Biochemist: The target is a Pasteurellaceae nucleotidyltransferase substrate binding protein (TIGR01987 family), and the binder is a nanobody, numbered sequentially along its chain.

Target: MVEQITRLKQRFEHYQKALTQLMEAVEKYSNTQENIIKEGLIQRFEFTHELAWKLMKDILQYEGDFEGGSRTTTRQAFNLGYISQGEIWMEMIKTRNLTVHTYNEDILEDEFNKIISQYFPLLVEFKQKVETLCQNLD

Starting nanobody: EVQLVESGGGLVQPGGSLRLSCAASGFTRSLNVLSWVRQAPGKGLEWIGRIGKLQLTAYNPSLQSLVTISRDNSKNTLYLQMNSLRAEDTATYYCARASVQTLVMEYWGQGTTVTVSS

This is the structural model for those sequences.
């Protein structure tokens, strides 16, 4: 119990730091034309998303016995109300896999724009939800 | 082992309000998601909503404005607040327990009957 709460809070701290770095990139480079910068922002998204679903897993494991990878964890986080817009969260998993394995500029541009317009706001929303949940943990 | 006992049902006038309770006994680490489900006479089961140990809720969208689910973890008690009741809300109301892993409702109470009638 106390060990689980400590781990959850530590992962939340790491998530907040990663999200801040992503936010700075979104604010500064959302209109960039340089592919290397787009790739850098995408990598910050990928790291932040990895921390997000692992934080969801920590929360679910506090709720009870839970095992799963990113897709199962994300589904249950949505079903229990920790995140909204489960379909868009599922798209984040696909986006991460596609951008790692492609050199196509149209795909890069599409995923860069989705991160800024659709995914980043949901990552911020999740941070706000976890802040509230952490207040209830004492 | 695990028991769920609903209470608070009865006769209520249309437009009235009612609060149902579900006392859960037999603590389990795995079955901490609590749900309300109802069954109107002659009809199928209708899921109302669920609540986890951290107090977050999910509702059937068609019922969300009419009901509020809460829980008291210290008393291991689940609540359903219903407002602006209509004749169509006449049903037997059940609480159920599920795991966070599957959300399959594995343990059910006996139910408490709500009748909305003049």
């Amino acid at each position: 119990m106390v060990e689980q709460i400590t781990r959850l809070k530590q992962r939340f701290e790491h998530y907040q730091k990663a999200l801040t770095q992503l936010m700075e990139a979104v604010e500064k480079y959302s209109n960039t034309q340089e592919n290397i910068i787009k790739e850098g922002l995408i990598q910050r998204f990928e790291f932040t998303h990895e921390l997000a679903w692992k934080l969801m897993k920590d929360i679910l494991q506090y709720e009870g016995d839970f095992e799963g990878g990113s897709r199962t964890t994300t589904r249950q986080a949505f079903n229990l109300g920790y995140i909204s817009q489960g379909e868009i969260w599922m798209e984040m998993i696909k986006t991460r896999n596609l951008t790692v394995h492609t050199y196509n500029e149209d795909i890069l541009e599409d995923e860069f724009n989705k991160i800024i317009s659709q995914y980043f706001p949901l990552l911020v929303e999740f941070k706000q939800k976890v802040e509230t949940l952490c207040q209830n943990l004492d | 082992e695990v028991q769920l006992v609903e209470s608070g049902g009865g006769l209520v006038q249309p437009g009235g309000s009612l609060r149902l309770s579900c006392a859960a006994s037999g603590f389990t680490r795995s079955l901490n998601v609590l749900s309300w489900v109802r069954q109107a006479p002659g009809k199928g089961l209708e899921w109302i909503g669920r609540i986890g140990k951290l107090q977050l809720t999910a509702y059937n969208p068609s019922l969300q404005s009419l009901v509020t689910i809460s829980r008291d973890n210290s008393k291991n008690t689940l609540y359903l607040q219903m407002n602006s009741l209509r004749a169509e809300d006449t049903a037997t109301y059940y609480c159920a327990r599920a795991s966070v892993q599957t959300l399959v409702m594995e343990y059910w109470g006996q139910g408490t009957t709500v009748t909305v009638s003049s």

How does the nanobody sit?

Structural biologist: The structures and binding effects here are all computed, not measured. In CDR3, Val100 rests against target Leu60, Glu63, Gly64, Phe66 and Leu80, while Gln101 touches target Phe66 and hydrogen-bonds to the Glu67 backbone. Both bond to target Gln76 through their own backbones. In CDR2, Leu54 and Leu56 cover a patch including target Tyr62, Tyr82 and Leu133. CDR1 meets target Glu63, Asp65 and Leu80. Each design builds on the running best, and only improvements are carried forward.

Biochemist: What happens with Leu56 to Glu and Val100 to Met in the nanobody?

Structural biologist: Predicted affinity is lower. Glu56 forms a salt bridge with target Lys129 but gives up Leu133, and Met100 loses target Phe66. Lost hydrophobic packing may outweigh the charge pair, though neither replacement is isolated.

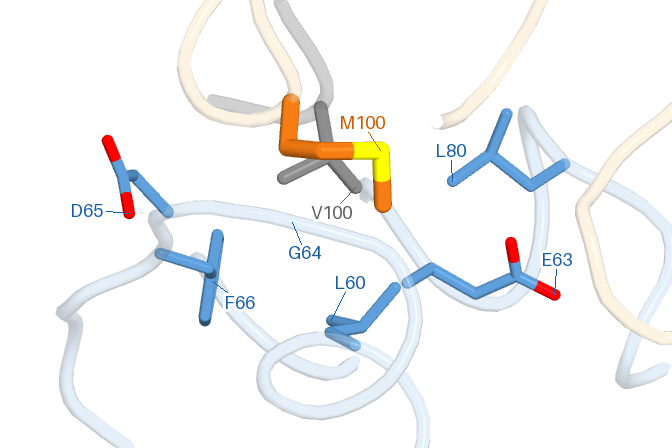
Val100 to Met near target Leu60, Phe66 and Leu80, with the old side chain gray, the new orange and the target blue. The close-ups each come from a single predicted structure, whose polar contacts are dashed; only those that persist from model to model count as bonds in the text.

Biochemist: And Val100 to Phe?

Structural biologist: Predicted affinity is far lower. No reliable bound arrangement emerges, so there are no new contacts to interpret.

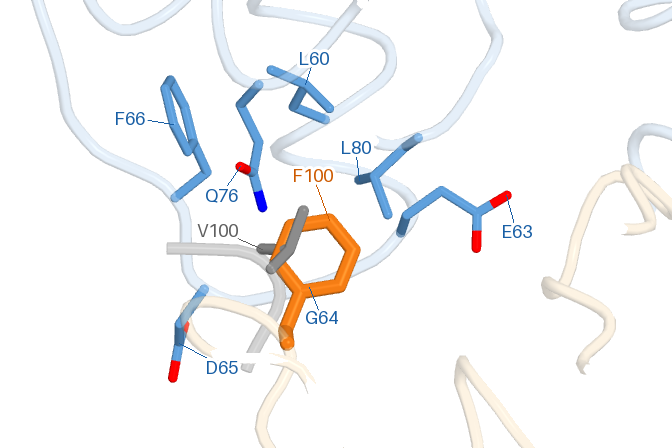
Val100 to Phe near target Leu60, Phe66 and Leu80.

Biochemist: What about Ala98 to Ser?

Structural biologist: It leaves predicted affinity about the same. Neither residue at this CDR3 position steadily touches the target.

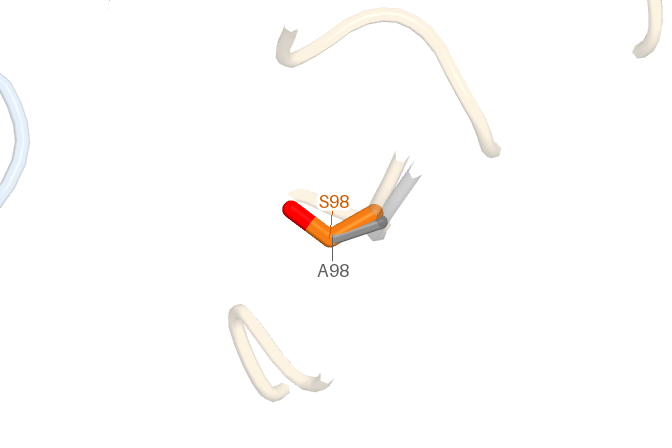
Ala98 to Ser, with no target residue close enough to draw.

Biochemist: Val100 to His with Gln101 to Ile?

Structural biologist: That pair gives far lower predicted affinity. Both original residues touch target Phe66, but this design cannot be placed reliably, leaving the cause unclear.

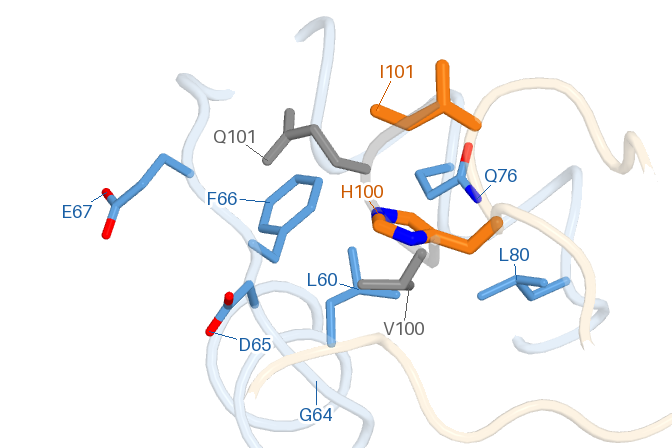
Val100 to His and Gln101 to Ile near target Phe66, Glu67 and Gln76.

Biochemist: Arg29 to Tyr with Val100 to Tyr?

Structural biologist: Predicted affinity is much lower. Arg29 in CDR1 only grazes target Glu63 through Asp65 beforehand, and the new complex is too uncertain to show what either tyrosine does.

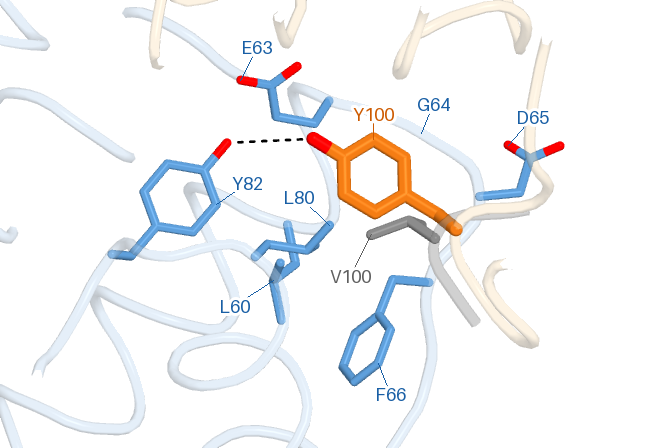
Val100 to Tyr near target Leu60, Phe66 and Tyr82.

Biochemist: How does Ser30 to Lys fare?

Structural biologist: Predicted affinity is higher, so Lys30 joins the running best. Ser30 touches target Asp65, whereas lysine has no steady partner. Elsewhere, binder Leu54 gains target Leu133 and a hydrogen bond to Asn136, while binder Leu56 loses Leu133 and Val100 loses target Leu80. The benefit may come indirectly, from a shift in seating.

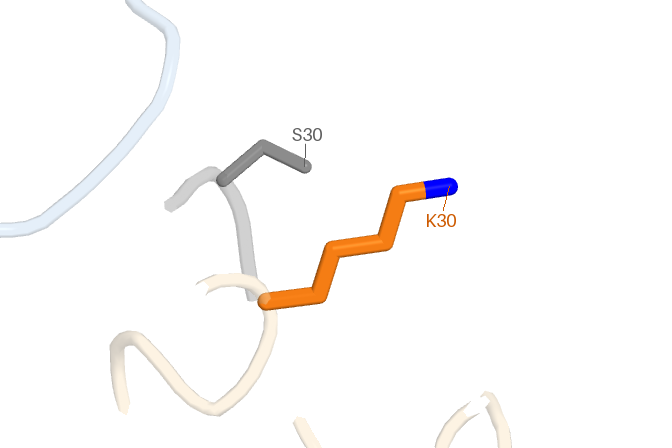
Ser30 to Lys, with the old binder laid onto the new pose and no target residue close enough to draw.

Biochemist: With Lys30 present, what does Val100 to Phe do?

Structural biologist: Again, predicted affinity is far lower. Valine's seat against target Leu60 and Phe66 gives way to no dependable arrangement.

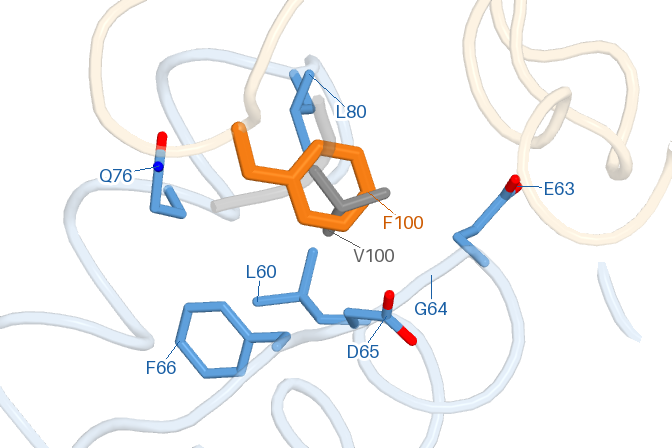
Val100 to Phe near target Leu60, Phe66 and Gln76.

Biochemist: Leu54 to His and Leu56 to Trp?

Structural biologist: Together they make predicted affinity much lower. Trp56 reaches target Ile59 and Leu133, but His54 keeps only target Tyr62, losing packing against Glu63, Leu133 and Leu137 and both backbone hydrogen bonds. Polar histidine may suit this leucine-rich patch poorly, though tryptophan could share the blame.

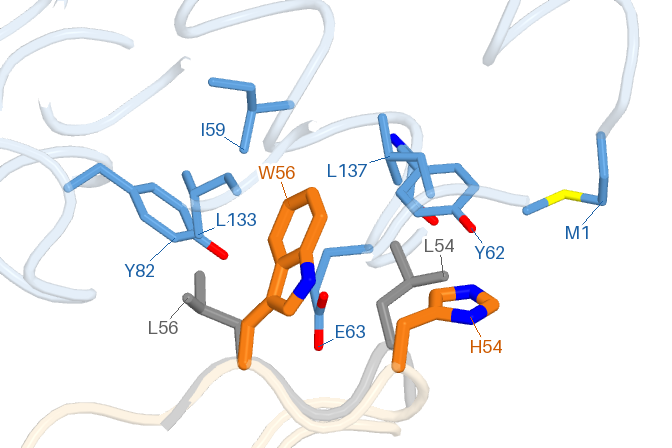
Leu54 to His and Leu56 to Trp near target Tyr62, Tyr82 and Leu133, with the old binder laid onto the new pose.

Biochemist: Leu56 to Val with Val100 to Met?

Structural biologist: Predicted affinity comes out far lower. Val56 keeps target Gly81 and Tyr82, while Met100 trades target Phe66 for Leu80. Binder Lys53 also loses its hydrogen bond to the target Tyr62 backbone. Both methionine designs lack the Phe66 contact from position 100, which may contribute.

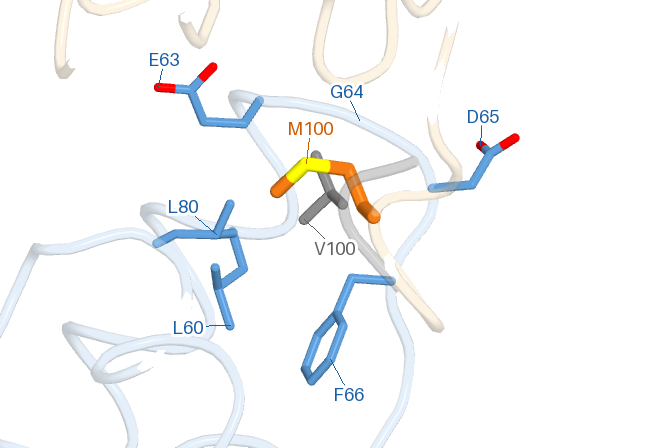
Val100 to Met near target Leu60, Phe66 and Leu80.

Biochemist: What about Arg50 to Thr?

Structural biologist: Predicted affinity is essentially unchanged. This CDR2 position loses its hydrogen bond to the target Asn79 backbone and now only brushes Leu80. New packing, of binder Ala58 against target Leu80 and binder Leu56 against target Leu133, may compensate. Arg50 stays.

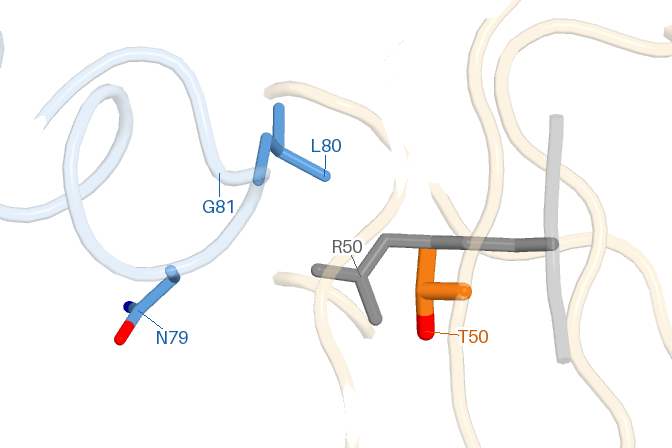
Arg50 to Thr near target Asn79, Leu80 and Gly81.

Biochemist: Val33 to Leu with Val100 to Thr?

Structural biologist: This design has lower predicted affinity. Position 33 in CDR1 still just skims the target. Thr100 keeps target Glu63 and Gln76 but loses Leu60, Gly64 and Phe66. Threonine resembles valine in shape, so its hydroxyl may be unwelcome on this nonpolar surface.

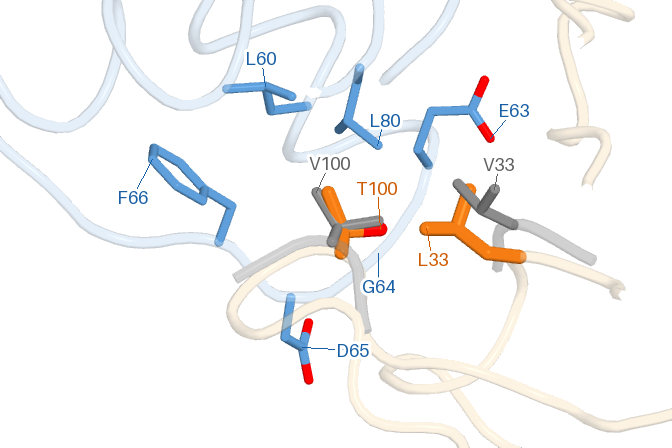
Val100 to Thr and Val33 to Leu near target Leu60, Glu63 and Leu80.

Biochemist: And Asn32 to Gln?

Structural biologist: Predicted affinity holds about level. The longer amide simply exchanges contact with target Glu63 for Gly64.

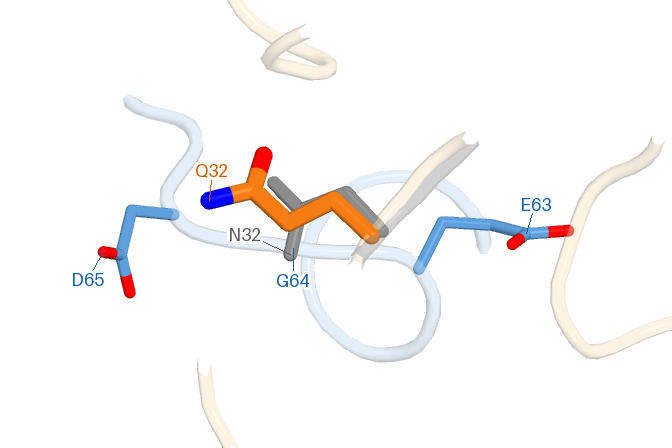
Asn32 to Gln near target Glu63, Gly64 and Asp65.

Biochemist: Val33 to Ile with Glu106 to Asp?

Structural biologist: Predicted affinity is higher, and both enter the running best. Ile33 settles against target Leu80, which valine only grazes, and binder Asn32 gains a hydrogen bond to the target Asp65 backbone, although binder Arg50 loses Leu80. Neither acid at CDR3 position 106 makes steady contact. Isoleucine's extra carbon plausibly helps, but the two effects cannot be separated.

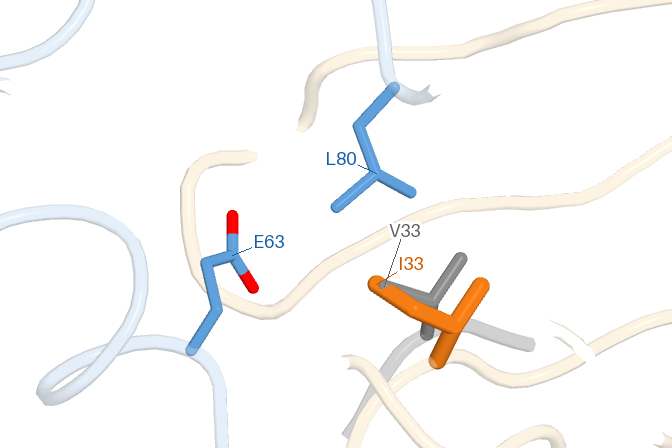
Val33 to Ile near target Glu63 and Leu80.

Biochemist: Ala58 to Val with Val100 to Phe?

Structural biologist: Here predicted affinity is far lower. Phe100 keeps valine's contacts and adds target Leu80, which Val58 in CDR2 lightly touches. However, binder Ile33 loses Leu80, and binder Asn32 moves its hydrogen bond from target Asp65 to Glu63. These shifts hardly explain so large a drop.

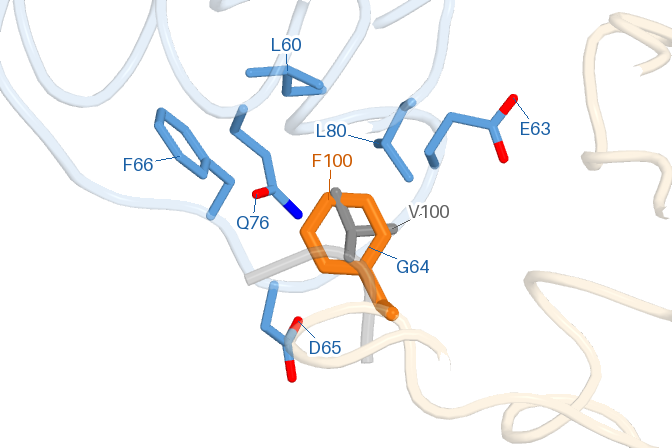
Val100 to Phe near target Leu60, Phe66 and Leu80.

Biochemist: Asn32 to Ser with Gln101 to Leu?

Structural biologist: The result is lower predicted affinity. Leu101 still touches target Phe66 but has no amide to bond with the Glu67 backbone. Ser32 bonds to the backbone of target Glu63 instead of Asp65 and loses Gly64. Either change could matter.

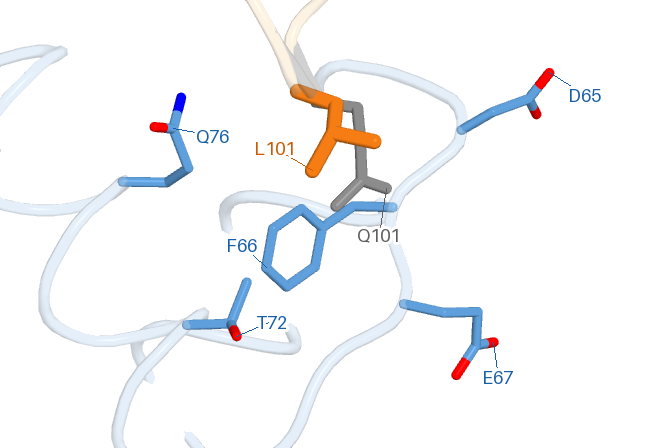
Gln101 to Leu near target Phe66, Glu67 and Gln76.

Biochemist: What about Leu31 to Tyr, Leu56 to Val, Ala58 to Val and Val100 to Phe?

Structural biologist: Predicted affinity is higher, and all four are kept. Phe100 and Val58 both gain packing against target Leu80, and Val56 adds target Lys129. Tyr31, like leucine, has no steady contact, but nearby Arg29 now hydrogen-bonds to the backbones of target Gln61, Tyr62 and Gly64, while binder Asn32 releases Gly64 and Asp65. Since Val58 and Phe100 fare badly as a pair on the same running best, Tyr31, Val56 or both make the difference, perhaps by repositioning CDR1.

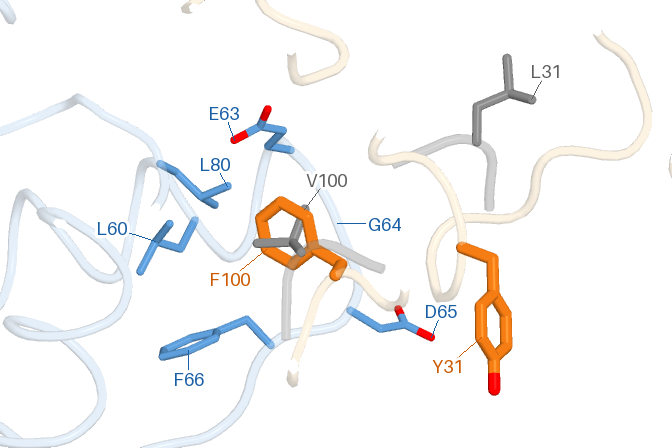
Val100 to Phe and Leu31 to Tyr, with target Leu60, Phe66 and Leu80.

Biochemist: Which design is best overall?

Structural biologist: That one, with far higher predicted affinity than the start and a confidently modelled interface. It carries Lys30, Tyr31, Ile33, Val56, Val58, Phe100 and Asp106.

Final nanobody: EVQLVESGGGLVQPGGSLRLSCAASGFTRKYNILSWVRQAPGKGLEWIGRIGKLQVTVYNPSLQSLVTISRDNSKNTLYLQMNSLRAEDTATYYCARASFQTLVMDYWGQGTTVTVSS

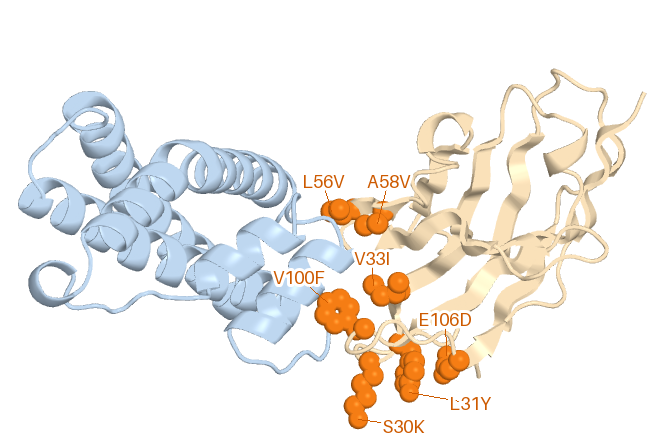
The final complex, with the target pale blue, the binder pale orange and side chains that differ from the start as orange spheres.

Biochemist: So what does this target want from a binder?

Structural biologist: The predictions favor a nonpolar residue at binder position 100 that reaches target Leu60 and Phe66: valine, or phenylalanine only with suitable accompanying replacements. They favor branched hydrophobic side chains at binder positions 33 and 58 against target Leu80, and at 54 and 56 against target Tyr62 and Tyr82. Around these, hydrogen-bond donors such as binder Arg29, Asn32 and Gln101 engage the target backbone, while Arg50 appears replaceable.

They disfavor designs with Met, Thr, His or Tyr at binder position 100, Ile or Leu at 101, His at 54, and Glu or Trp at 56. Each of those appears only alongside another replacement, and Phe100 shows how strongly a side chain's predicted value can depend on the rest of the binder.